User: The target is a DUF2325 domain-containing protein from Myxococcia.

Target sequence: MRITLIGGVERNERALSKIAQSLGHELDFHGGHMNGRGVEVMERQIERSDLVLVTTDVNSHTAVMVARNASKRMGRELVMMRSCNPTRFRELLTARATEAKAA

Starting antibody Fv: VH: QVQLQQSGSEMARPGASVKLPCKASGDSFDDTFIHWVKQRHGHGPEWIGNILPSMSATNYAEKFKNKVTLTVDRSSRTVYMHLSRLTSEDSAVYYCTREAYGWLLGYWGQGTSLTVSS VL: DILMTQTPLSLPVSLGDQASISCRSSQNLQNRNGENFLEWYLQRPGQSPKLLIYKASNRASGVPDRFSGSGSGTDFTLKISRVEAEDLGIYYCFQDFTLYATFGGGTKLEIK

The two are predicted to dock like this:
Amino acid sequence: MRITLIGGVERNERALSKIAQSLGHELDFHGGHMNGRGVEVMERQIERSDLVLVTTDVNSHTAVMVARNASKRMGRELVMMRSCNPTRFRELLTARATEAKAA
Amino acid sequence: QVQLQQSGSEMARPGASVKLPCKASGDSFDDTFIHWVKQRHGHGPEWIGNILPSMSATNYAEKFKNKVTLTVDRSSRTVYMHLSRLTSEDSAVYYCTREAYGWLLGYWGQGTSLTVSS
Amino acid sequence: DILMTQTPLSLPVSLGDQASISCRSSQNLQNRNGENFLEWYLQRPGQSPKLLIYKASNRASGVPDRFSGSGSGTDFTLKISRVEAEDLGIYYCFQDFTLYATFGGGTKLEIK
Repeated sequence: MRITLIGGVERNERALSKIAQSLGHELDFHGGHMNGRGVEVMERQIERSDLVLVTTDVNSHTAVMVARNASKRMGRELVMMRSCNPTRFRELLTARATEAKAA
Repeated sequence: QVQLQQSGSEMARPGASVKLPCKASGDSFDDTFIHWVKQRHGHGPEWIGNILPSMSATNYAEKFKNKVTLTVDRSSRTVYMHLSRLTSEDSAVYYCTREAYGWLLGYWGQGTSLTVSS
Repeated sequence: DILMTQTPLSLPVSLGDQASISCRSSQNLQNRNGENFLEWYLQRPGQSPKLLIYKASNRASGVPDRFSGSGSGTDFTLKISRVEAEDLGIYYCFQDFTLYATFGGGTKLEIK
């Protein structure tokens, strides 16, 4: 899967990328900055994604709403979460692998 | 178990203001939009707006943006709908509803019946 | 705002009949992936609305298979194959494709 994570996660980016790679996924980041090219970049990232993750503890209102609207228009899955640390991210991806296998 | 607790009935005079609570239980309060819906007797429902508790981020239908203010108290897990300058047209049942899986309106409060009269 | 128009306003039936309810939106509710952002709700007397159908044709959890949704774009239909007493009430279509959600005016399903 290609996954885009939207919101502030600066300290964990390398760890999250390694977790994604180890589970066969690609991970892109967007900081939630909506000035200048920020909206255009976010919409492009969402368009190429299978899964969009949006954090709610460190993010902007505009970023959340743009992401929800774009994901809906483009038919991309979006999951909202308080924060995305390495433990939670691994749990999320592992649970999806189990669900896909059971289906 | 997700549950939404609303007051059953509220009474107010024309020109006053009222504050309608919606107390949520269950997981994911902070990350889930709570929506408000107005239903006058004999009419279809009208979407008022929503709030995301973690950010206090609000969206309002144009008709309601100068009538309604949504607020949240995260510590008590309660969303409030503030109605101002009440008239008889504000007499209605007001539902809060919480997004379920897929952003669907799957969890509904029982509604608050607001009566505005002299 | 997207206008949602339902027909008929009232639908008298006998138990066991098939019922068909129409909803038309003023704008296309289909996304680029072919999904239609239209929902159906049932409001029984004295109760809050209950979700029946989402994305035009998917039954919500616990909804009997006698309920089916169809349509795309701007024209949508809810069918009940064999009406039961618990199915009586008012049916609403609903869109949340935009930031500003809207309901249809409703169709009352009642015993003739």

Model: All structures and binding effects here are computed predictions, untested by experiment.

User: Numbering each chain sequentially, with HC for heavy and LC for light, what does HC Ala57 to Met do?

Model: It is predicted to be helpful and becomes the baseline. Alanine at this CDR-H2 position touches only target His61, while methionine also reaches Val64 and Met65. The longer, flexible side chain probably helps by covering more of that hydrophobic helix face.

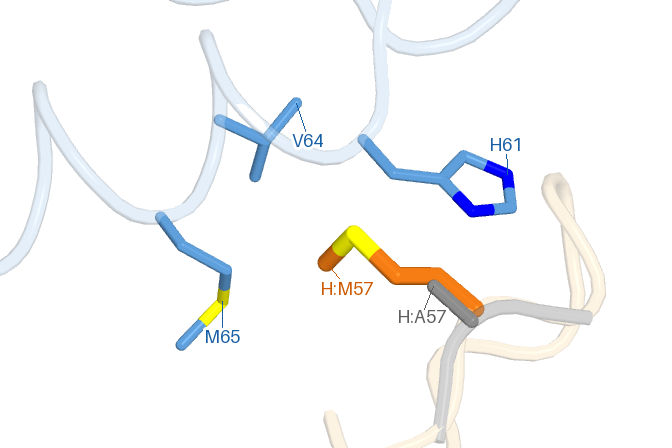
HC Ala57 to Met beside target His61, Val64 and Met65, with the old side chain gray, the new one orange and target residues blue. Dashes in these pictures mark polar contacts in a single prediction; the text counts only contacts that most of the models share.

User: What about LC Glu35 to Ser?

Model: It is predicted to be harmless but no better, so glutamate stays. This CDR-L1 residue only grazes target Gly75, and serine makes no consistent contact. Elsewhere HC Tyr101 gains a hydrogen bond and packing with target Glu77, without evident benefit.

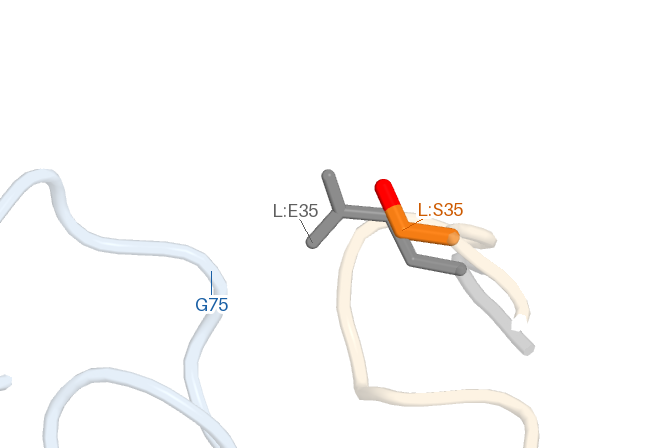
LC Glu35 to Ser near target Gly75.

User: And LC Leu99 to Val?

Model: Expected affinity is about the same, and the baseline stands. Leucine in CDR-L3 rests against target Met65, which the shorter valine hardly reaches, and HC Phe33 loses contact with target Met80. Neither contact appears essential.

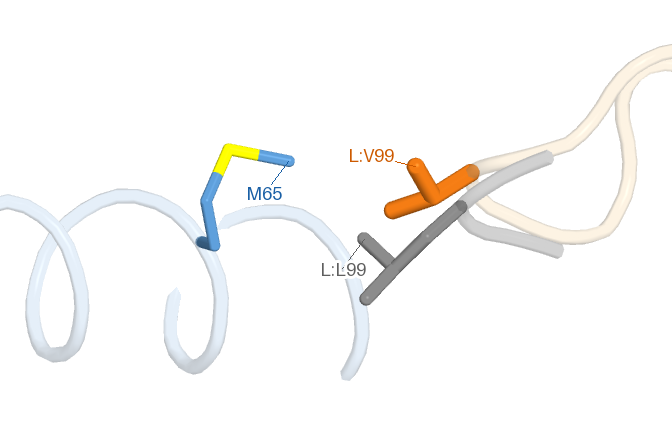
LC Leu99 to Val near target Met65.

User: How does LC Asn31 to Asp fare?

Model: It is expected to reduce affinity sharply and is dropped. The CDR-L1 asparagine hydrogen-bonds to the backbone of target Lys72 and lies against Arg73, whereas aspartate only skims Lys72 through Gly75. Aspartate cannot donate a hydrogen bond to a backbone carbonyl, which may explain the loss. New contacts elsewhere, including a salt bridge from LC Asp96 to target Lys72, do not compensate.

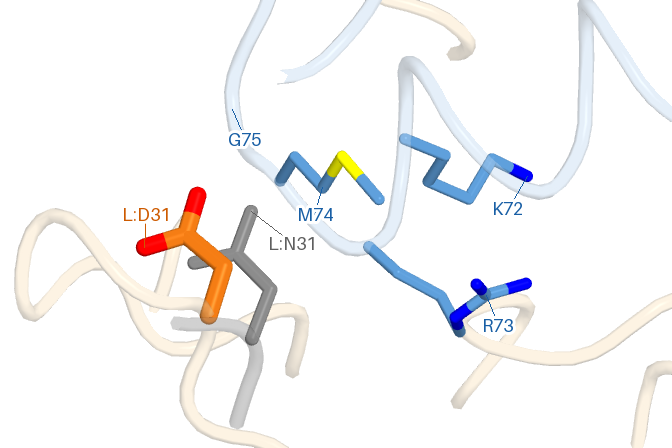
LC Asn31 to Asp beside target Lys72, Arg73, Met74 and Gly75.

User: What happens with LC Asp96 to Asn?

Model: The modelled interface improves, and the mutation joins the baseline. Either residue at this CDR-L3 position hydrogen-bonds to target Lys72 through its own backbone. HC Tyr101 engages target Glu77, but that brought no gain in the LC Glu35 trial. The contacts leave the result unexplained, though shedding a negative charge may help.

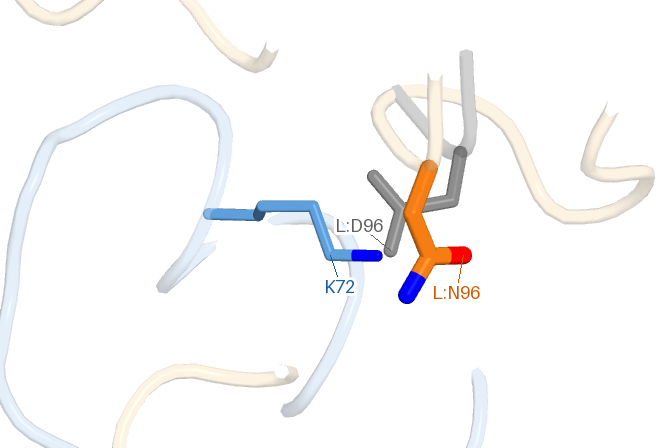
LC Asp96 to Asn beside target Lys72.

User: What about LC Phe37 to Gln together with LC Asn96 to Trp?

Model: The pair comes out level in the prediction and is not kept. Glutamine in CDR-L1 gives up phenylalanine's packing against target Lys72, while tryptophan settles against that lysine and retains the backbone bond. LC Leu99 gains contact with target Arg68 and Asn69, and LC Asn31 loses its hydrogen bond and packing. Gains and losses may cancel, but the two mutations cannot be judged separately.

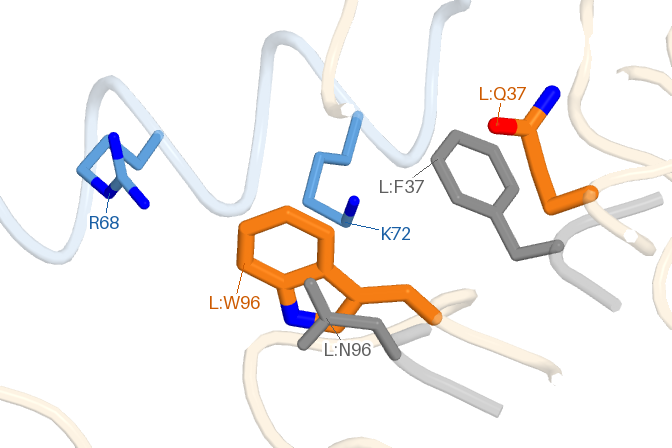
LC Phe37 to Gln and LC Asn96 to Trp near target Arg68 and Lys72.

User: And LC Asn96 to Ala alone?

Model: It is predicted to be harmless, with no gain, so asparagine remains. The bond to target Lys72 survives because it comes from the binder's backbone. Since alanine matches asparagine, the earlier improvement probably reflects removing aspartate more than adding an amide.

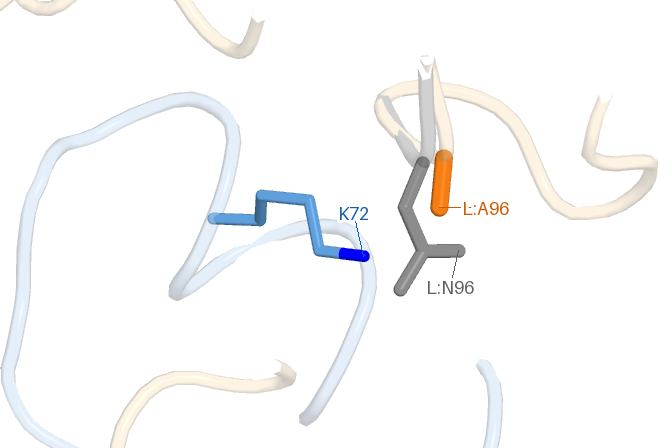
LC Asn96 to Ala beside target Lys72.

User: What comes of HC Met55 to Tyr with LC Phe97 to Gln?

Model: Together they are predicted to destabilize the complex greatly, and both are discarded. In the baseline, the CDR-H2 methionine nestles among target Thr56, Asn59, Ser60, His61 and Val64, and the CDR-L3 phenylalanine leans on target Lys72. The variant cannot be placed reliably, so its contacts are unknown. A rigid tyrosine might crowd the methionine site, or glutamine might forfeit useful packing, but neither can be singled out.

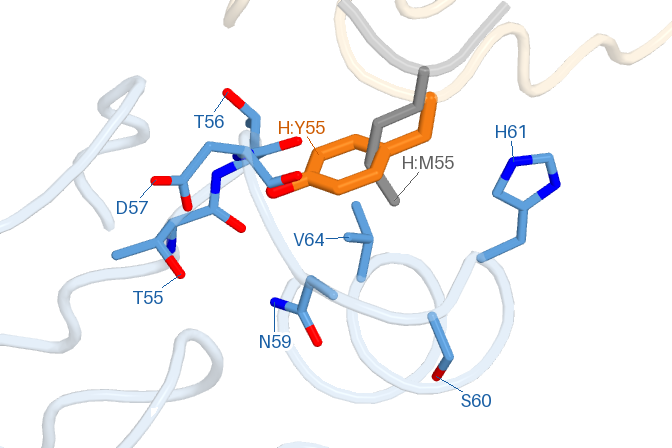
HC Met55 to Tyr, with the variant overlaid on the earlier design's pose, among target residues including Thr56, Asn59, Ser60, His61 and Val64.

User: What does LC Arg32 to Ser do?

Model: Predicted affinity hardly moves, and arginine stays. Serine in this CDR-L1 position loses the salt bridge to target Glu47 and the packing against Met74. It keeps the backbone-to-backbone bond with target Arg73 and adds a side-chain bond to the same backbone, which may offset those losses.

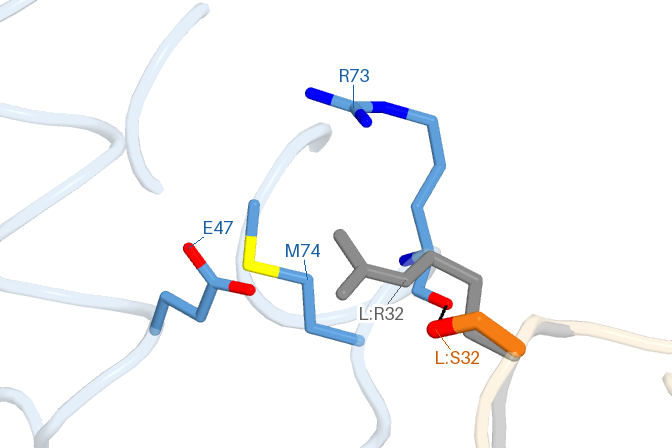
LC Arg32 to Ser near target Glu47, Arg73 and Met74.

User: How about LC Asn31 to Arg?

Model: It comes out far behind in the prediction and is set aside. Arginine touches target Gly75 but loses asparagine's hold on the Lys72 backbone and Arg73. New hydrogen bonds from LC Asn33 and LC Asn96 do not rescue it. With both charges faring badly, this site seems to suit a compact, neutral amide.

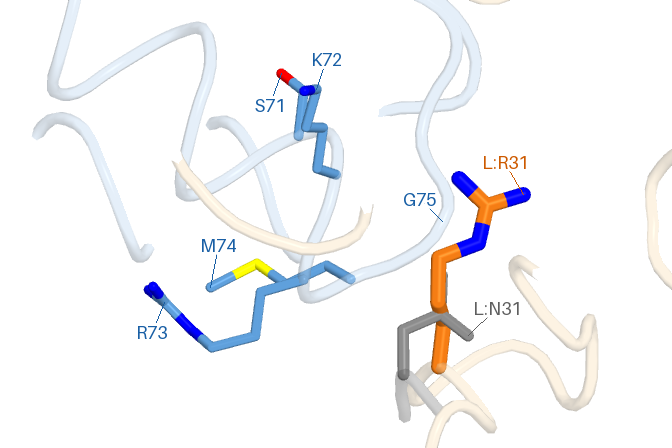
LC Asn31 to Arg beside target Ser71 through Gly75.

User: And HC Met57 to Tyr?

Model: The modelled interface is about as good as before, so methionine is retained. Tyrosine covers target His61 and Val64 but misses Met65. Reaching Val64, which the original alanine does not, may be what matters.

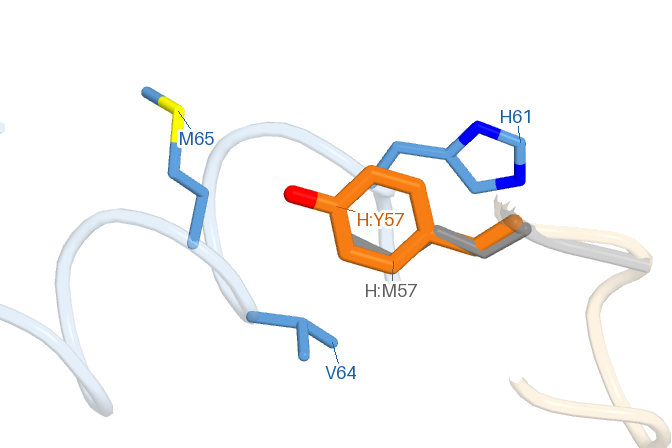
HC Met57 to Tyr beside target His61, Val64 and Met65.

User: What is the effect of HC Trp103 to Gln?

Model: It is predicted to be very harmful and is rejected. The CDR-H3 tryptophan lies against target Arg68, Lys72 and Leu78, while glutamine finds no lasting contact. HC Tyr101 also stops packing against target Glu77. A broad ring likely suits the nonpolar surface formed by leucine and the long stems of arginine and lysine.

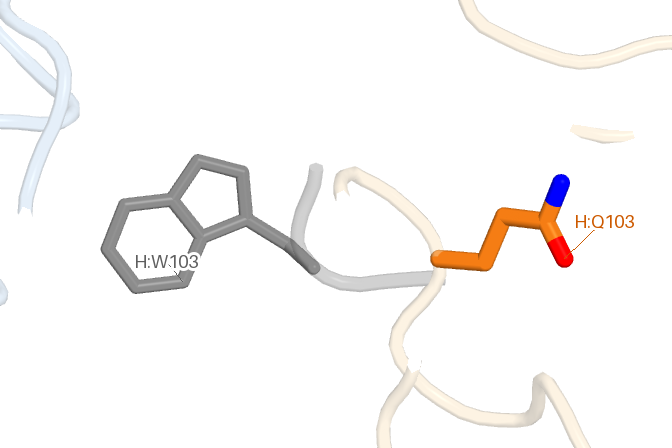
HC Trp103 to Gln, with the old binder overlaid on the new pose and no target residue close enough to draw.

User: What about HC Phe33 to Gln?

Model: This mutation is expected to reduce affinity, so phenylalanine stays in CDR-H1. Both residues pack against target Arg68, and glutamine even adds a hydrogen bond. However, HC Asp31 loses contact with target Met81, HC Leu52 with target Met80, and HC Tyr101 loses its bond to target Glu77. The ring may help position its neighbors.

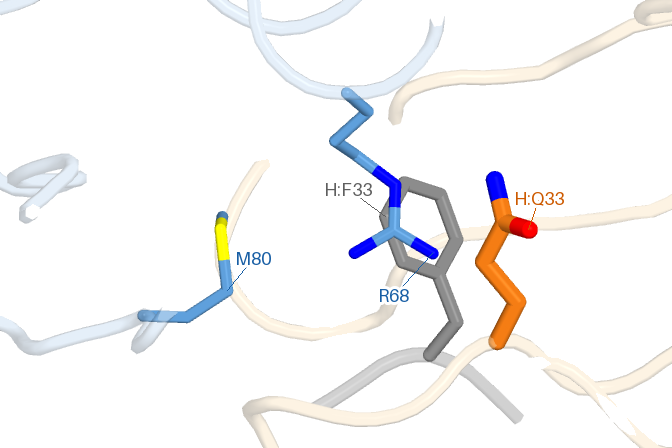
HC Phe33 to Gln near target Arg68 and Met80.

User: How do HC Ser54 to Gly and LC Leu99 to Gly fare together?

Model: They are predicted to stabilize the complex, and both enter the baseline. HC position 54, in CDR-H2, only brushes target Thr56 before and after. LC position 99 trades a faint contact with target Met65 for faint ones with Asn69 and Lys72. These contacts do not explain the gain. Glycine might let the loops settle more comfortably, but neither mutation can take the credit alone.

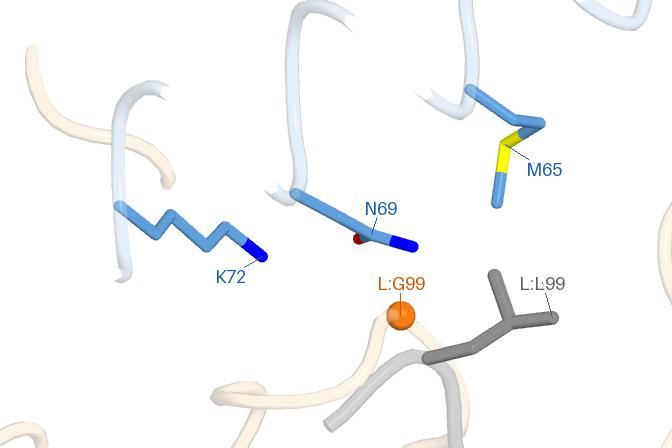
LC Leu99 to Gly near target Met65, Asn69 and Lys72.

User: And HC Trp103 to Phe?

Model: It is predicted to be harmless, without improving on the baseline, which keeps tryptophan. Here tryptophan contacts target Ser71, Lys72 and Leu78, while phenylalanine contacts Arg68, Lys72 and Leu78. LC Phe97 also picks up target Arg73. Set beside the glutamine trial, this suggests that either aromatic ring supplies the packing needed.

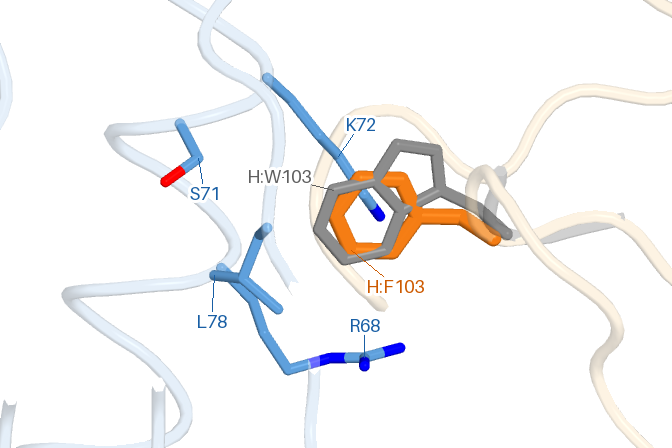
HC Trp103 to Phe among target Arg68, Ser71, Lys72 and Leu78.

User: Which design is best overall?

Model: The one combining HC Ser54 to Gly, HC Ala57 to Met, LC Asp96 to Asn and LC Leu99 to Gly. It comes out far ahead of the start in the prediction, with a confidently modelled interface.

Final sequence: VH: QVQLQQSGSEMARPGASVKLPCKASGDSFDDTFIHWVKQRHGHGPEWIGNILPGMSMTNYAEKFKNKVTLTVDRSSRTVYMHLSRLTSEDSAVYYCTREAYGWLLGYWGQGTSLTVSS VL: DILMTQTPLSLPVSLGDQASISCRSSQNLQNRNGENFLEWYLQRPGQSPKLLIYKASNRASGVPDRFSGSGSGTDFTLKISRVEAEDLGIYYCFQNFTGYATFGGGTKLEIK

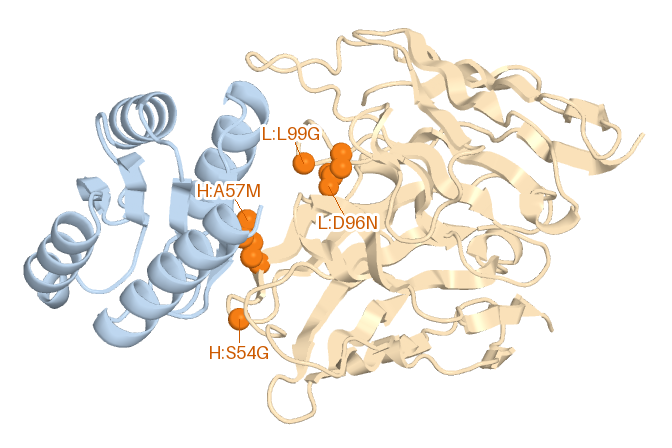
The whole final complex, with the target pale blue, the binder pale orange and side chains that differ from the start as orange spheres.

User: What does this target want from a binder?

Model: The predictions favor nonpolar coverage of the target's helical surface: methionine or tyrosine at HC 57 against target His61 and Val64, phenylalanine at HC 33 against target Arg68, and an aromatic ring at HC 103 against target Lys72 and Leu78. They also favor asparagine at LC 31, beside the target's Lys72 backbone, an uncharged residue at LC 96, and glycines at HC 54 and LC 99 as a pair. HC Glu99 forms a salt bridge with target Arg68, though no trial tests it. LC 32 and LC 35 tolerate serine.

They disfavor aspartate or arginine at LC 31, glutamine in place of the rings at HC 33 or HC 103, and the combination of HC Met55 to Tyr with LC Phe97 to Gln.